The target was an EthD domain-containing protein from Sphingomonadaceae, shown here as what may be one domain of it: MIRMLFCLHRLPSLSLEEFQTYWLETHAPLVARHAPTIGLALYRQHHRLDDPVLGGLLKGRLADQPFDGVAELGWNSEADLLGSGHDPARRTANRELFEDEQRFIDLPRSPIFFARSHTIVGG

Its binding site was a mostly helical surface, with charged residues set among nonpolar patches. The binder was an antibody Fv, with these starting heavy-chain and light-chain sequences: VH: QVELVQSGAEVKKPGESLKISCKGSGYTFTVFPIGWVRQAPGKGLEWMGIIIPIFDKIRYSPSFQGQVTISADKSISTAYLQWSSLKASDTAMYYCATPDKTPTYFEYWGQGTLVTVSS VL: DIALTQPASVSGSPGQSITISCTGTSSDVGRLDFLSWYQQHPGKAPKLMIYDVSRRPSGVSNRFSGSKSGNTASLTISGLQAEDEADYYCSSYVYKNYSYVFGGGTKLTVL

Structure prediction before any mutation:
Amino acid sequence: MIRMLFCLHRLPSLSLEEFQTYWLETHAPLVARHAPTIGLALYRQHHRLDDPVLGGLLKGRLADQPFDGVAELGWNSEADLLGSGHDPARRTANRELFEDEQRFIDLPRSPIFFARSHTIVGG
Amino acid sequence: QVELVQSGAEVKKPGESLKISCKGSGYTFTVFPIGWVRQAPGKGLEWMGIIIPIFDKIRYSPSFQGQVTISADKSISTAYLQWSSLKASDTAMYYCATPDKTPTYFEYWGQGTLVTVSS
Amino acid sequence: DIALTQPASVSGSPGQSITISCTGTSSDVGRLDFLSWYQQHPGKAPKLMIYDVSRRPSGVSNRFSGSKSGNTASLTISGLQAEDEADYYCSSYVYKNYSYVFGGGTKLTVL
């Protein structure tokens, strides 16, 4: 399965709660609606925990600023990811998703990349 | 393609209960939100609340919290608006509505259910 | 808490352009990035005319356009026609509490 990891910073005007609510309750339904059209097989949202005890465990790692969350997308194959070379419905779905991302994500500060996963521990 | 069909007009007395329905078709009902909007006679539109079926999540306008119950039955693609005890001031047109291209506006609207509450 | 203010009425003659304003009265709606406009004829359900400030749904005439400046959004109807006589509502999604708000509505009369 090909993964895409989207490491999110929220728009400066949003609180963490406003961002998390929009992402889960507004954006996730839109992704779910378009999933068949874009060939998507997996969608997970990793919401940052804002817990002082857990945050304290990370202090020694010298991290500057954590992301507000990470979206994890998965396709079963490159063919599912790419689709046909001419697919107006796929282009429309991708445009609508991108437009919605601009409503809550600080895109210039939010890196995105494709990955393969290797499970070393767990299951 | 996307269609919201509401239950028929109701004439009720104060104190009676009522449950009106909004049946969706032509889209994935279990995913997208269904909102309810009230319009009193000669008045403007008021957002009452919304249900997000994928998470079984309901949010109410502060003005309607505790005044009505919003629910859904995903097996039949139907959302509901319910009163336990109607008041004359509940006389209004009630619309259901759903977004389509982006979840931040209501693109599709039901035809409305007129509720008349009088003695 | 959150409010959108519209004029109660506007009027114009056939062929003219008119503009309906919608002003946010709270910091929560001051962004207006999710501002939409609905047209409602008597006895009919509202119809979406503009979303995201300036975008038209499929099937809506290009005579309808939207814009914003600061805390005020505007709906402009060019080439005014008799069938444009209706009530017009602005509306906004609000991040706080996943809520929506409607303006009070504007009655458009075509003289």
């Amino acid at each position: 399965m090909i993964r895409m990891l989207f490491c999110l910073h929220r728009l400066p005007s949003l609180s963490l709660e406003e961002f998390q609510t929009y992402w889960l309750e507004t954006h996730a339904p839109l992704v779910a609606r378009h999933a068949p059209t874009i060939g998507l097989a997996l969608y997970r949202q990793h919401h940052r925990l804002d817990d002082p005890v857990l945050g304290g465990l990370l202090k020694g790692r010298l991290a500057d600023q954590p992301f507000d969350g990470v979206a994890e997308l998965g396709w079963n194959s490159e063919a599912d990811l790419l689709g046909s070379g001419h697919d107006p419905a796929r282009r429309t779905a991708n445009r609508e998703l991108f437009e919605d991302e601009q409503r809550f994500i600080d895109l210039p500060r939010s890196p995105i990349f494709f990955a393969r996963s290797h499970t070393i521990v767990g299951g | 393609q996307v269609e919201l069909v509401q239950s028929g007009a109701e004439v009720k007395k104060p104190g009676e209960s009522l449950k009106i329905s909004c049946k969706g078709s032509g889209y994935t009902f279990t995913v997208f939100p269904i909102g309810w909007v009230r319009q009193a006679p000669g008045k403007g539109l008021e957002w009452m609340g919304i249900i997000i079926p994928i998470f079984d999540k309901i949010r109410y306008s502060p003005s309607f919290q505790g005044q009505v119950t919003i629910s859904a039955d995903k097996s039949i693609s139907t959302a509901y608006l319910q009163w336990s005890s109607l008041k004359a001031s509940d006389t209004a047109m009630y619309y259901c509505a759903t977004p389509d291209k982006t979840p931040t506006y209501f693109e599709y609207w039901g035809q409305g259910t007129l509720v008349t509450v009088s003695s | 808490d959150i409010a959108l203010t519209q004029p109660a009425s506007v009027s114009g003659s056939p062929g003219q352009s008119i503009t309906i304003s919608c002003t946010g009265t709270s910091s929560d709606v001051g962004r207006l990035d999710f501002l939409s406009w609905y047209q409602q004829h008597p006895g009919k359900a509202p119809k979406l005319m503009i979303y995201d400030v300036s975008r038209r749904p499929s099937g809506v005439s290009n005579r309808f356009s939207g814009s914003k400046s600061g805390n005020t959004a505007s709906l402009t109807i060019s080439g005014l026609q008799a069938e444009d006589e209706a009530d017009y509502y602005c509306s906004s999604y609000v991040y706080k509490n996943y809520s929506y708000v409607f303006g009070g509505g504007t009655k458009l009369t075509v003289l």

Residues are numbered sequentially along each chain, not by an antibody scheme. All structures and binding changes came from a computational model, not from measurement.

At the start, the second heavy-chain loop lay against target L24, E25 and A28, the first against P29 to R33, and the third reached from Y22 and T26 to R33, E96 and R103. The light chain contacted target L14, E18, Y22, E25, T26, E99 and R103.

Round 1 made heavy-chain T102->S. The threonine had hydrogen-bonded to target R103 and rested against it. In simulations, the variant was predicted to bind more favorably than the starting design, and the edit was carried forward. Serine kept the hydrogen bond, while neighboring heavy-chain P103 gained contact with target D100. Losing the methyl group may have let the loop settle closer.

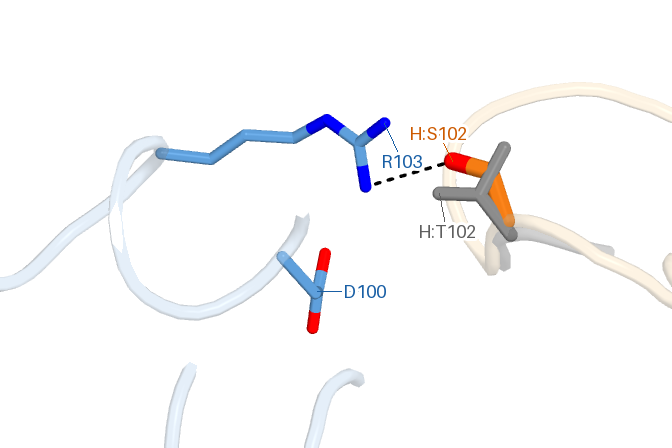
Heavy-chain T102->S, with the old side chain in gray, the new one in orange, and target D100 and R103 in blue. Here and below, any dashes link polar atoms that lie close in one sampled model; the text goes by what most predictions agree on, which may be fewer bonds.

Round 2 combined heavy-chain R59->K and light-chain R55->E. These arginines had formed salt bridges with target E25 and E99, respectively. The predicted result was a large loss of binding, and both edits were dropped. The variant could not be placed reliably on the target. Glutamate probably repelled E99, and lysine may have reached E25 less well, but the two effects were not separated.

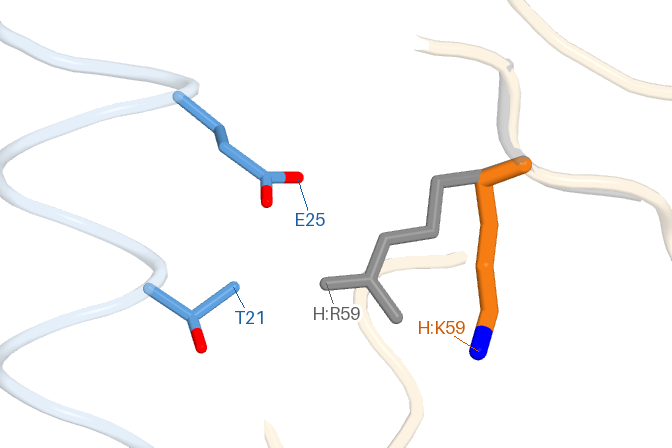
Heavy-chain R59->K, laid onto the earlier design's pose, near target T21 and E25.

Round 3 paired heavy-chain S102->F with light-chain Y98->W. The serine had hydrogen-bonded to target R103, while the tyrosine lay against E25 and T26 and bonded to the E25 backbone. The modelled interaction lost strength against the best design so far, which was retained. No dependable structure emerged. Phenylalanine lacks serine's hydroxyl, and either larger side chain could have crowded the interface.

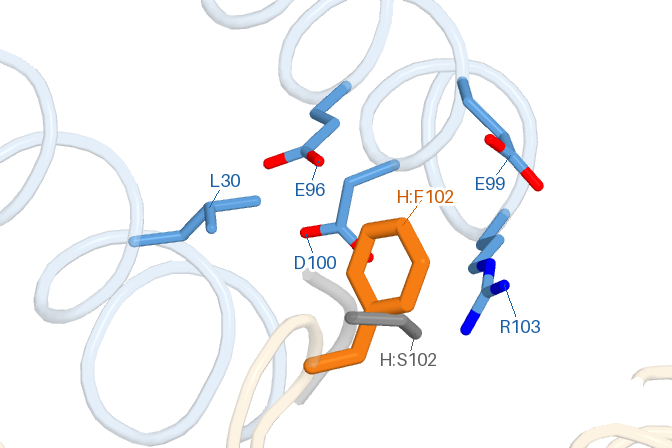
Heavy-chain S102->F among target L30, E96, E99, D100 and R103.

Round 4 tried heavy-chain K101->Y and light-chain Y98->S. The lysine had rested against target E96, and the tyrosine against E25 and T26. The variant was predicted to bind about as favorably as the best design so far and was not adopted. The new tyrosine still touched E96, and the serine hydrogen-bonded to E25. Both positions seemed tolerant, although opposing effects could have cancelled.

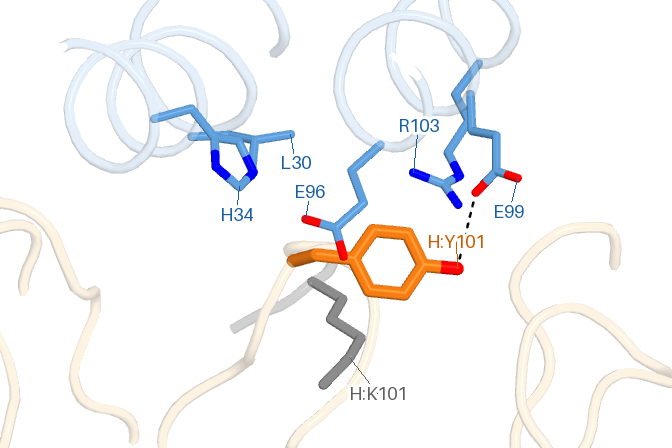
Heavy-chain K101->Y near target L30, H34, E96, E99 and R103.

Round 5 introduced heavy-chain K101->M and P103->M. The lysine had contacted target E96, and the proline T26 and D100. The computed call was a large loss, so neither edit stayed. The binding geometry was uncertain. Replacing proline may have loosened the loop, and replacing lysine removed a positive charge near an acidic patch.

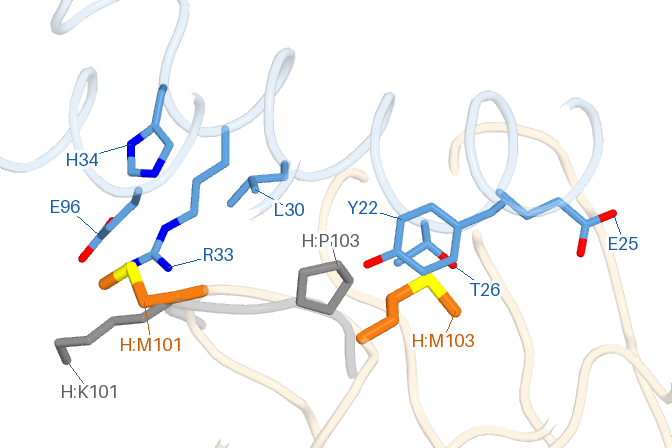
Heavy-chain P103->M and K101->M, with target residues including T26, L30, R33 and E96.

Round 6 made light-chain Y95->P. The tyrosine had nestled against target L14, E18 and Y22 and hydrogen-bonded to the R103 backbone. The predicted interaction weakened greatly, and the edit was discarded. There were no trustworthy new contacts to inspect, but proline could hardly have covered the same surface and may also have bent the loop.

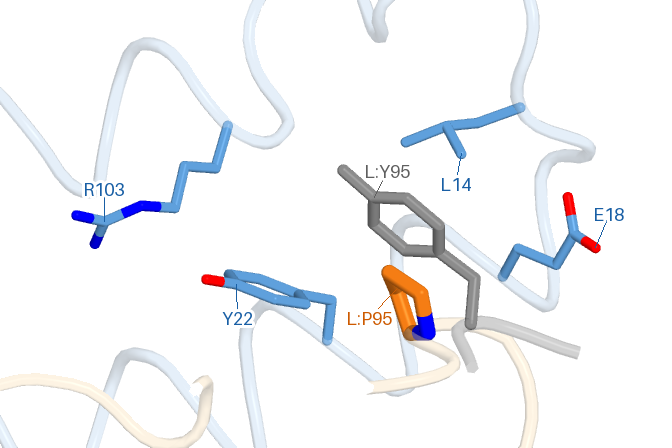
Light-chain Y95->P, laid onto the earlier design's pose, with target L14, E18, Y22 and R103.

Round 7 tested light-chain R31->N. The arginine had made a salt bridge with target E18 and a hydrogen bond to the S13 backbone. In simulations, the variant was predicted to bind far less favorably than the best design so far, so arginine stayed. The complex was not confidently resolved. Asparagine, short and neutral, probably could not replace either interaction.

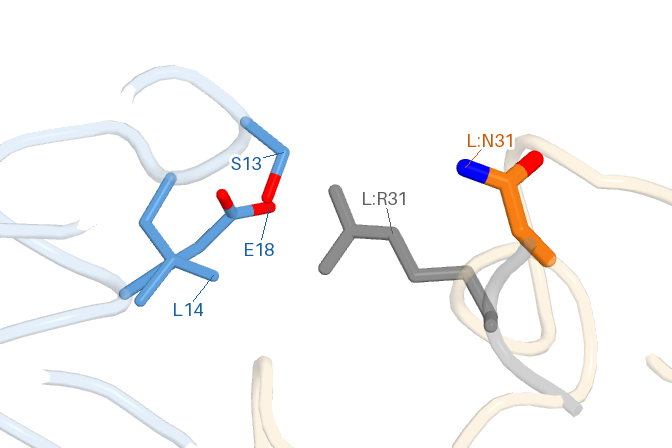
Light-chain R31->N beside target S13, L14 and E18.

Round 8 made light-chain K96->R, where the lysine had only grazed target E18. The binding prediction was a loss, and the edit was left behind. Arginine grazed E18 in much the same way, so the contacts did not explain the result.

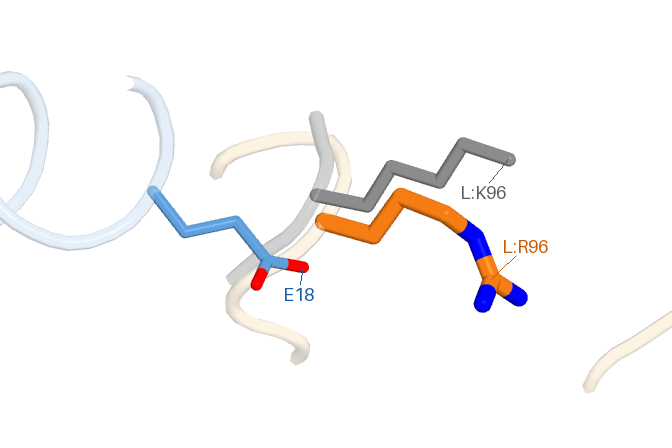
Light-chain K96->R near target E18.

Round 9 tried light-chain Y93->S, replacing a ring that had leaned on target Y22. The modelled interaction lost much of its strength, and tyrosine was retained. The variant's placement was unreliable, but serine was plausibly too short to reach the target.

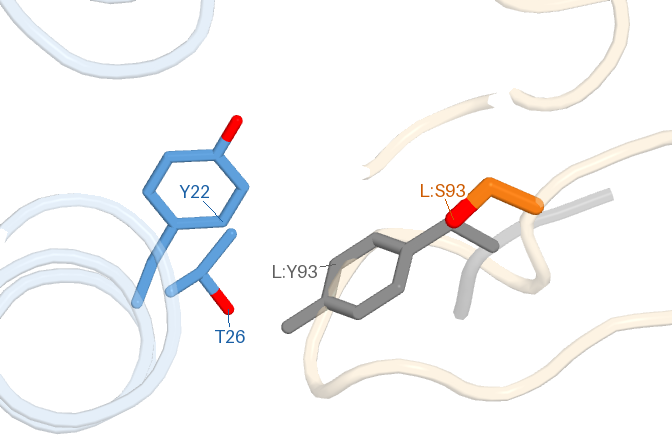
Light-chain Y93->S with target Y22 and T26.

Round 10 combined heavy-chain V31->N and P103->D. The valine had touched target A32 and R33, and the proline T26 and D100. The variant was computed to bind far less favorably and was set aside. It yielded no convincing arrangement on the target. Aspartate may have repelled target D100 or relaxed the loop, while asparagine made a nonpolar contact polar. Either could have contributed.

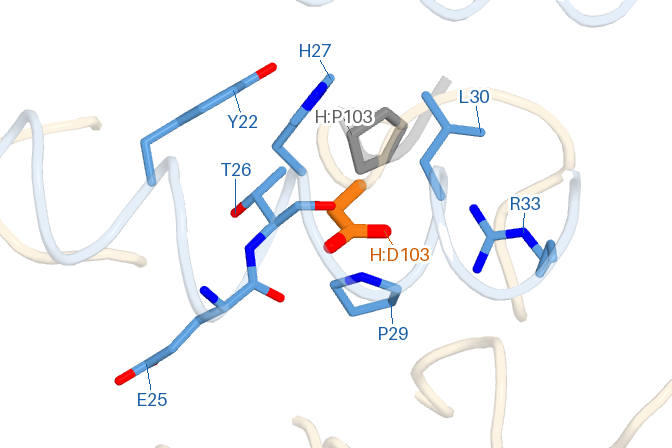
Heavy-chain P103->D, laid onto the earlier design's pose, with target residues including Y22, T26, P29 and L30.

Round 11 made heavy-chain V31->L, at the same contact with target A32 and R33. The computed call was essentially no change, so valine remained. Leucine kept both contacts and added a backbone hydrogen bond to R33, but heavy-chain F55 lost touch with target A28. The gain and loss may have balanced.

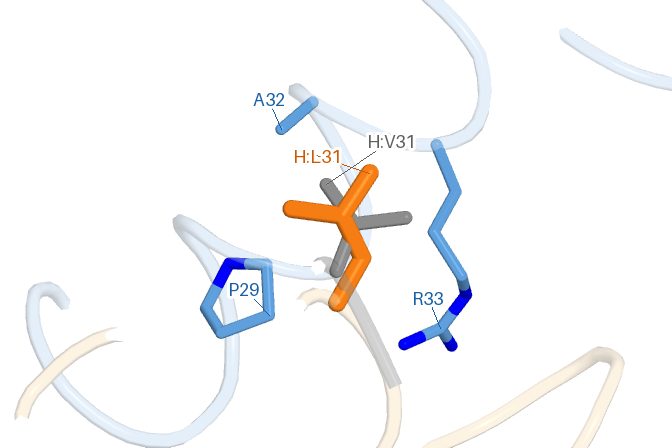
Heavy-chain V31->L beside target P29, A32 and R33.

Round 12 tested heavy-chain F32->Y, where the ring had lain against target R33. The predicted interaction gained strength over the best design so far, and the edit joined heavy-chain S102. Tyrosine made the same contact, leaving the gain unexplained, though a more polar ring might have suited the charged surroundings.

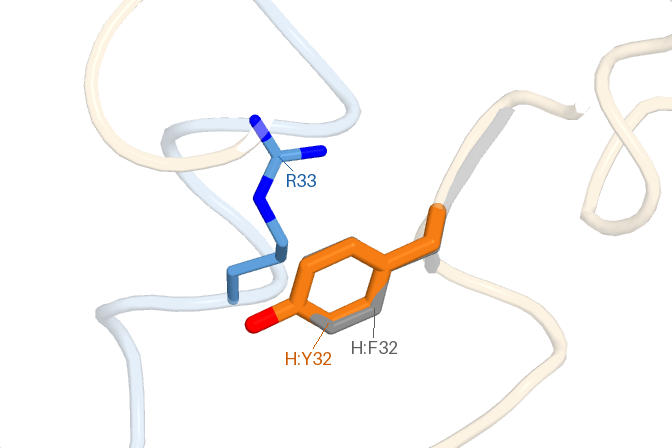
Heavy-chain F32->Y next to target R33.

Round 13 paired heavy-chain F55->W with light-chain Y98->L. The phenylalanine had covered target L24, A28 and P29, and the tyrosine E25 and T26. In simulations, the variant was predicted to bind far less favorably, and both edits were dropped. Its contacts could not be assigned with confidence. Tryptophan may have been too bulky, or leucine poorly matched to two polar partners.

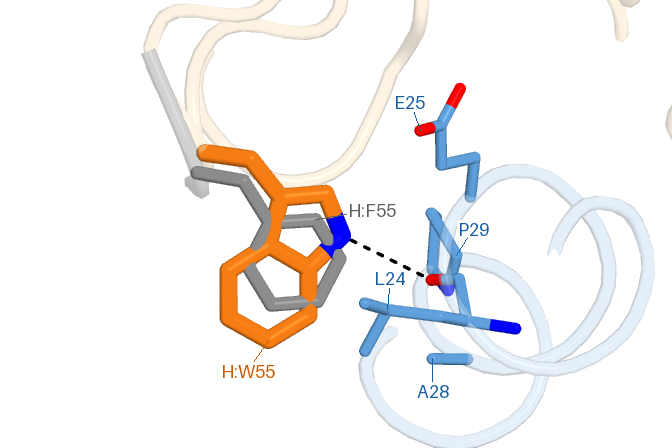
Heavy-chain F55->W with target L24, E25, A28 and P29.

Round 14 made heavy-chain F55->V, again replacing the ring over target L24, A28 and P29. The binding prediction was a gain, and the edit was carried forward. Valine touched L24 and E25, while heavy-chain I54 came into contact with target P29. A smaller nonpolar side chain apparently let the loop fit the helix better.

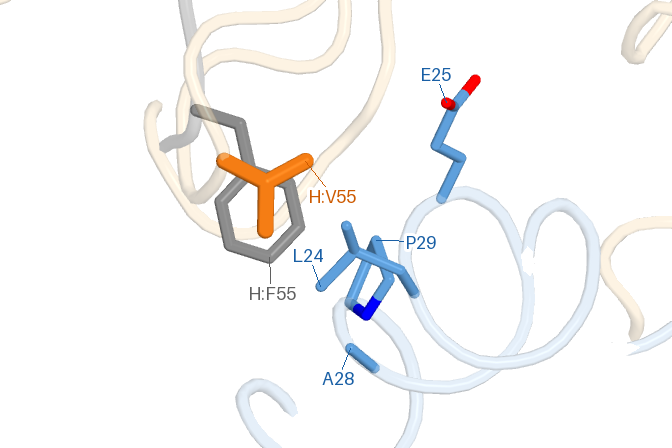
Heavy-chain F55->V with target L24, E25, A28 and P29.

Round 15 combined light-chain Y93->K and Y98->N. The first tyrosine had contacted target Y22 and T26, hydrogen-bonding to T26, and the second had rested on E25 and T26. The modelled interaction gained strength over the best design so far, and both edits were kept. Lysine preserved its predecessor's contacts, asparagine hydrogen-bonded to E25 and T26, and heavy-chain T104 gained contact with target R103. Lysine probably had the reach that serine lacked, and asparagine offered a polar match, but neither could be credited alone.

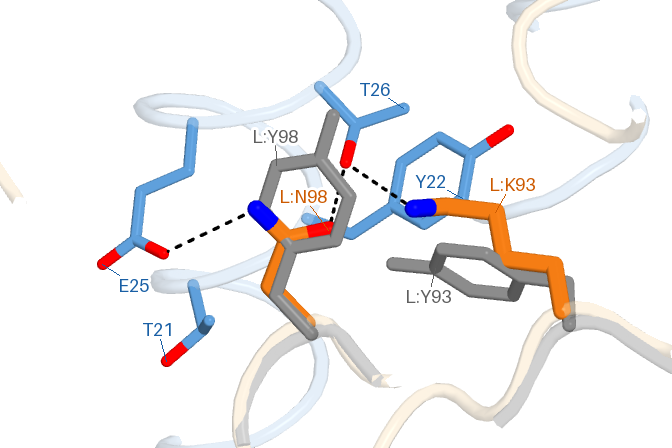
Light-chain Y98->N and Y93->K with target T21, Y22, E25 and T26.

The best design overall carried heavy-chain F32->Y, F55->V and T102->S with light-chain Y93->K and Y98->N. It was predicted to bind far better than the start, with a confidently modelled interface. Its sequence was: VH: QVELVQSGAEVKKPGESLKISCKGSGYTFTVYPIGWVRQAPGKGLEWMGIIIPIVDKIRYSPSFQGQVTISADKSISTAYLQWSSLKASDTAMYYCATPDKSPTYFEYWGQGTLVTVSS VL: DIALTQPASVSGSPGQSITISCTGTSSDVGRLDFLSWYQQHPGKAPKLMIYDVSRRPSGVSNRFSGSKSGNTASLTISGLQAEDEADYYCSSKVYKNNSYVFGGGTKLTVL

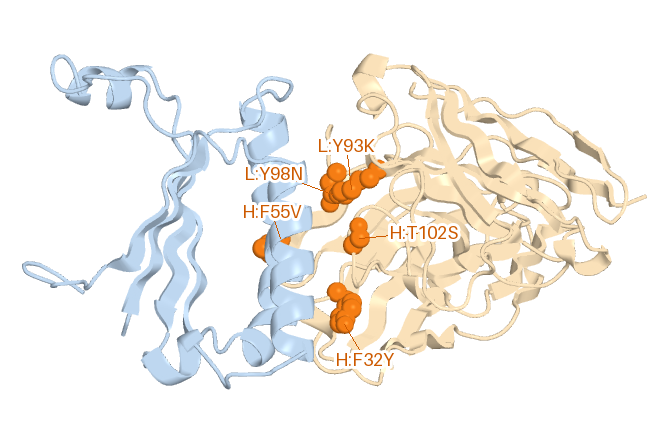
The final complex, with the target in pale blue, the binder in pale orange, and side chains that differ from the start as orange spheres.

Taken together, the predictions favored a binder that answered the target's charges. Arginines at heavy-chain 59 and light-chain 55 paired with target E25 and E99, while aspartates at heavy-chain 100 and light-chain 52, never edited, paired with R33 and R103. Arginine was also preferred over asparagine at light-chain 31, near target E18. Around target Y22, the predictions favored tyrosine at light-chain 95 and a long side chain with a polar tip at light-chain 93. They also favored tyrosine at heavy-chain 32, a compact nonpolar residue at heavy-chain 55, a small hydrogen-bonding residue at heavy-chain 102 and, less certainly, a small polar one at light-chain 98.

Single edits argued against serine at light-chain 93, proline at 95 and arginine at 96. Paired edits argued more tentatively against reversing the charge facing target E99, replacing heavy-chain P103, or adding bulk at heavy-chain 55 and 102.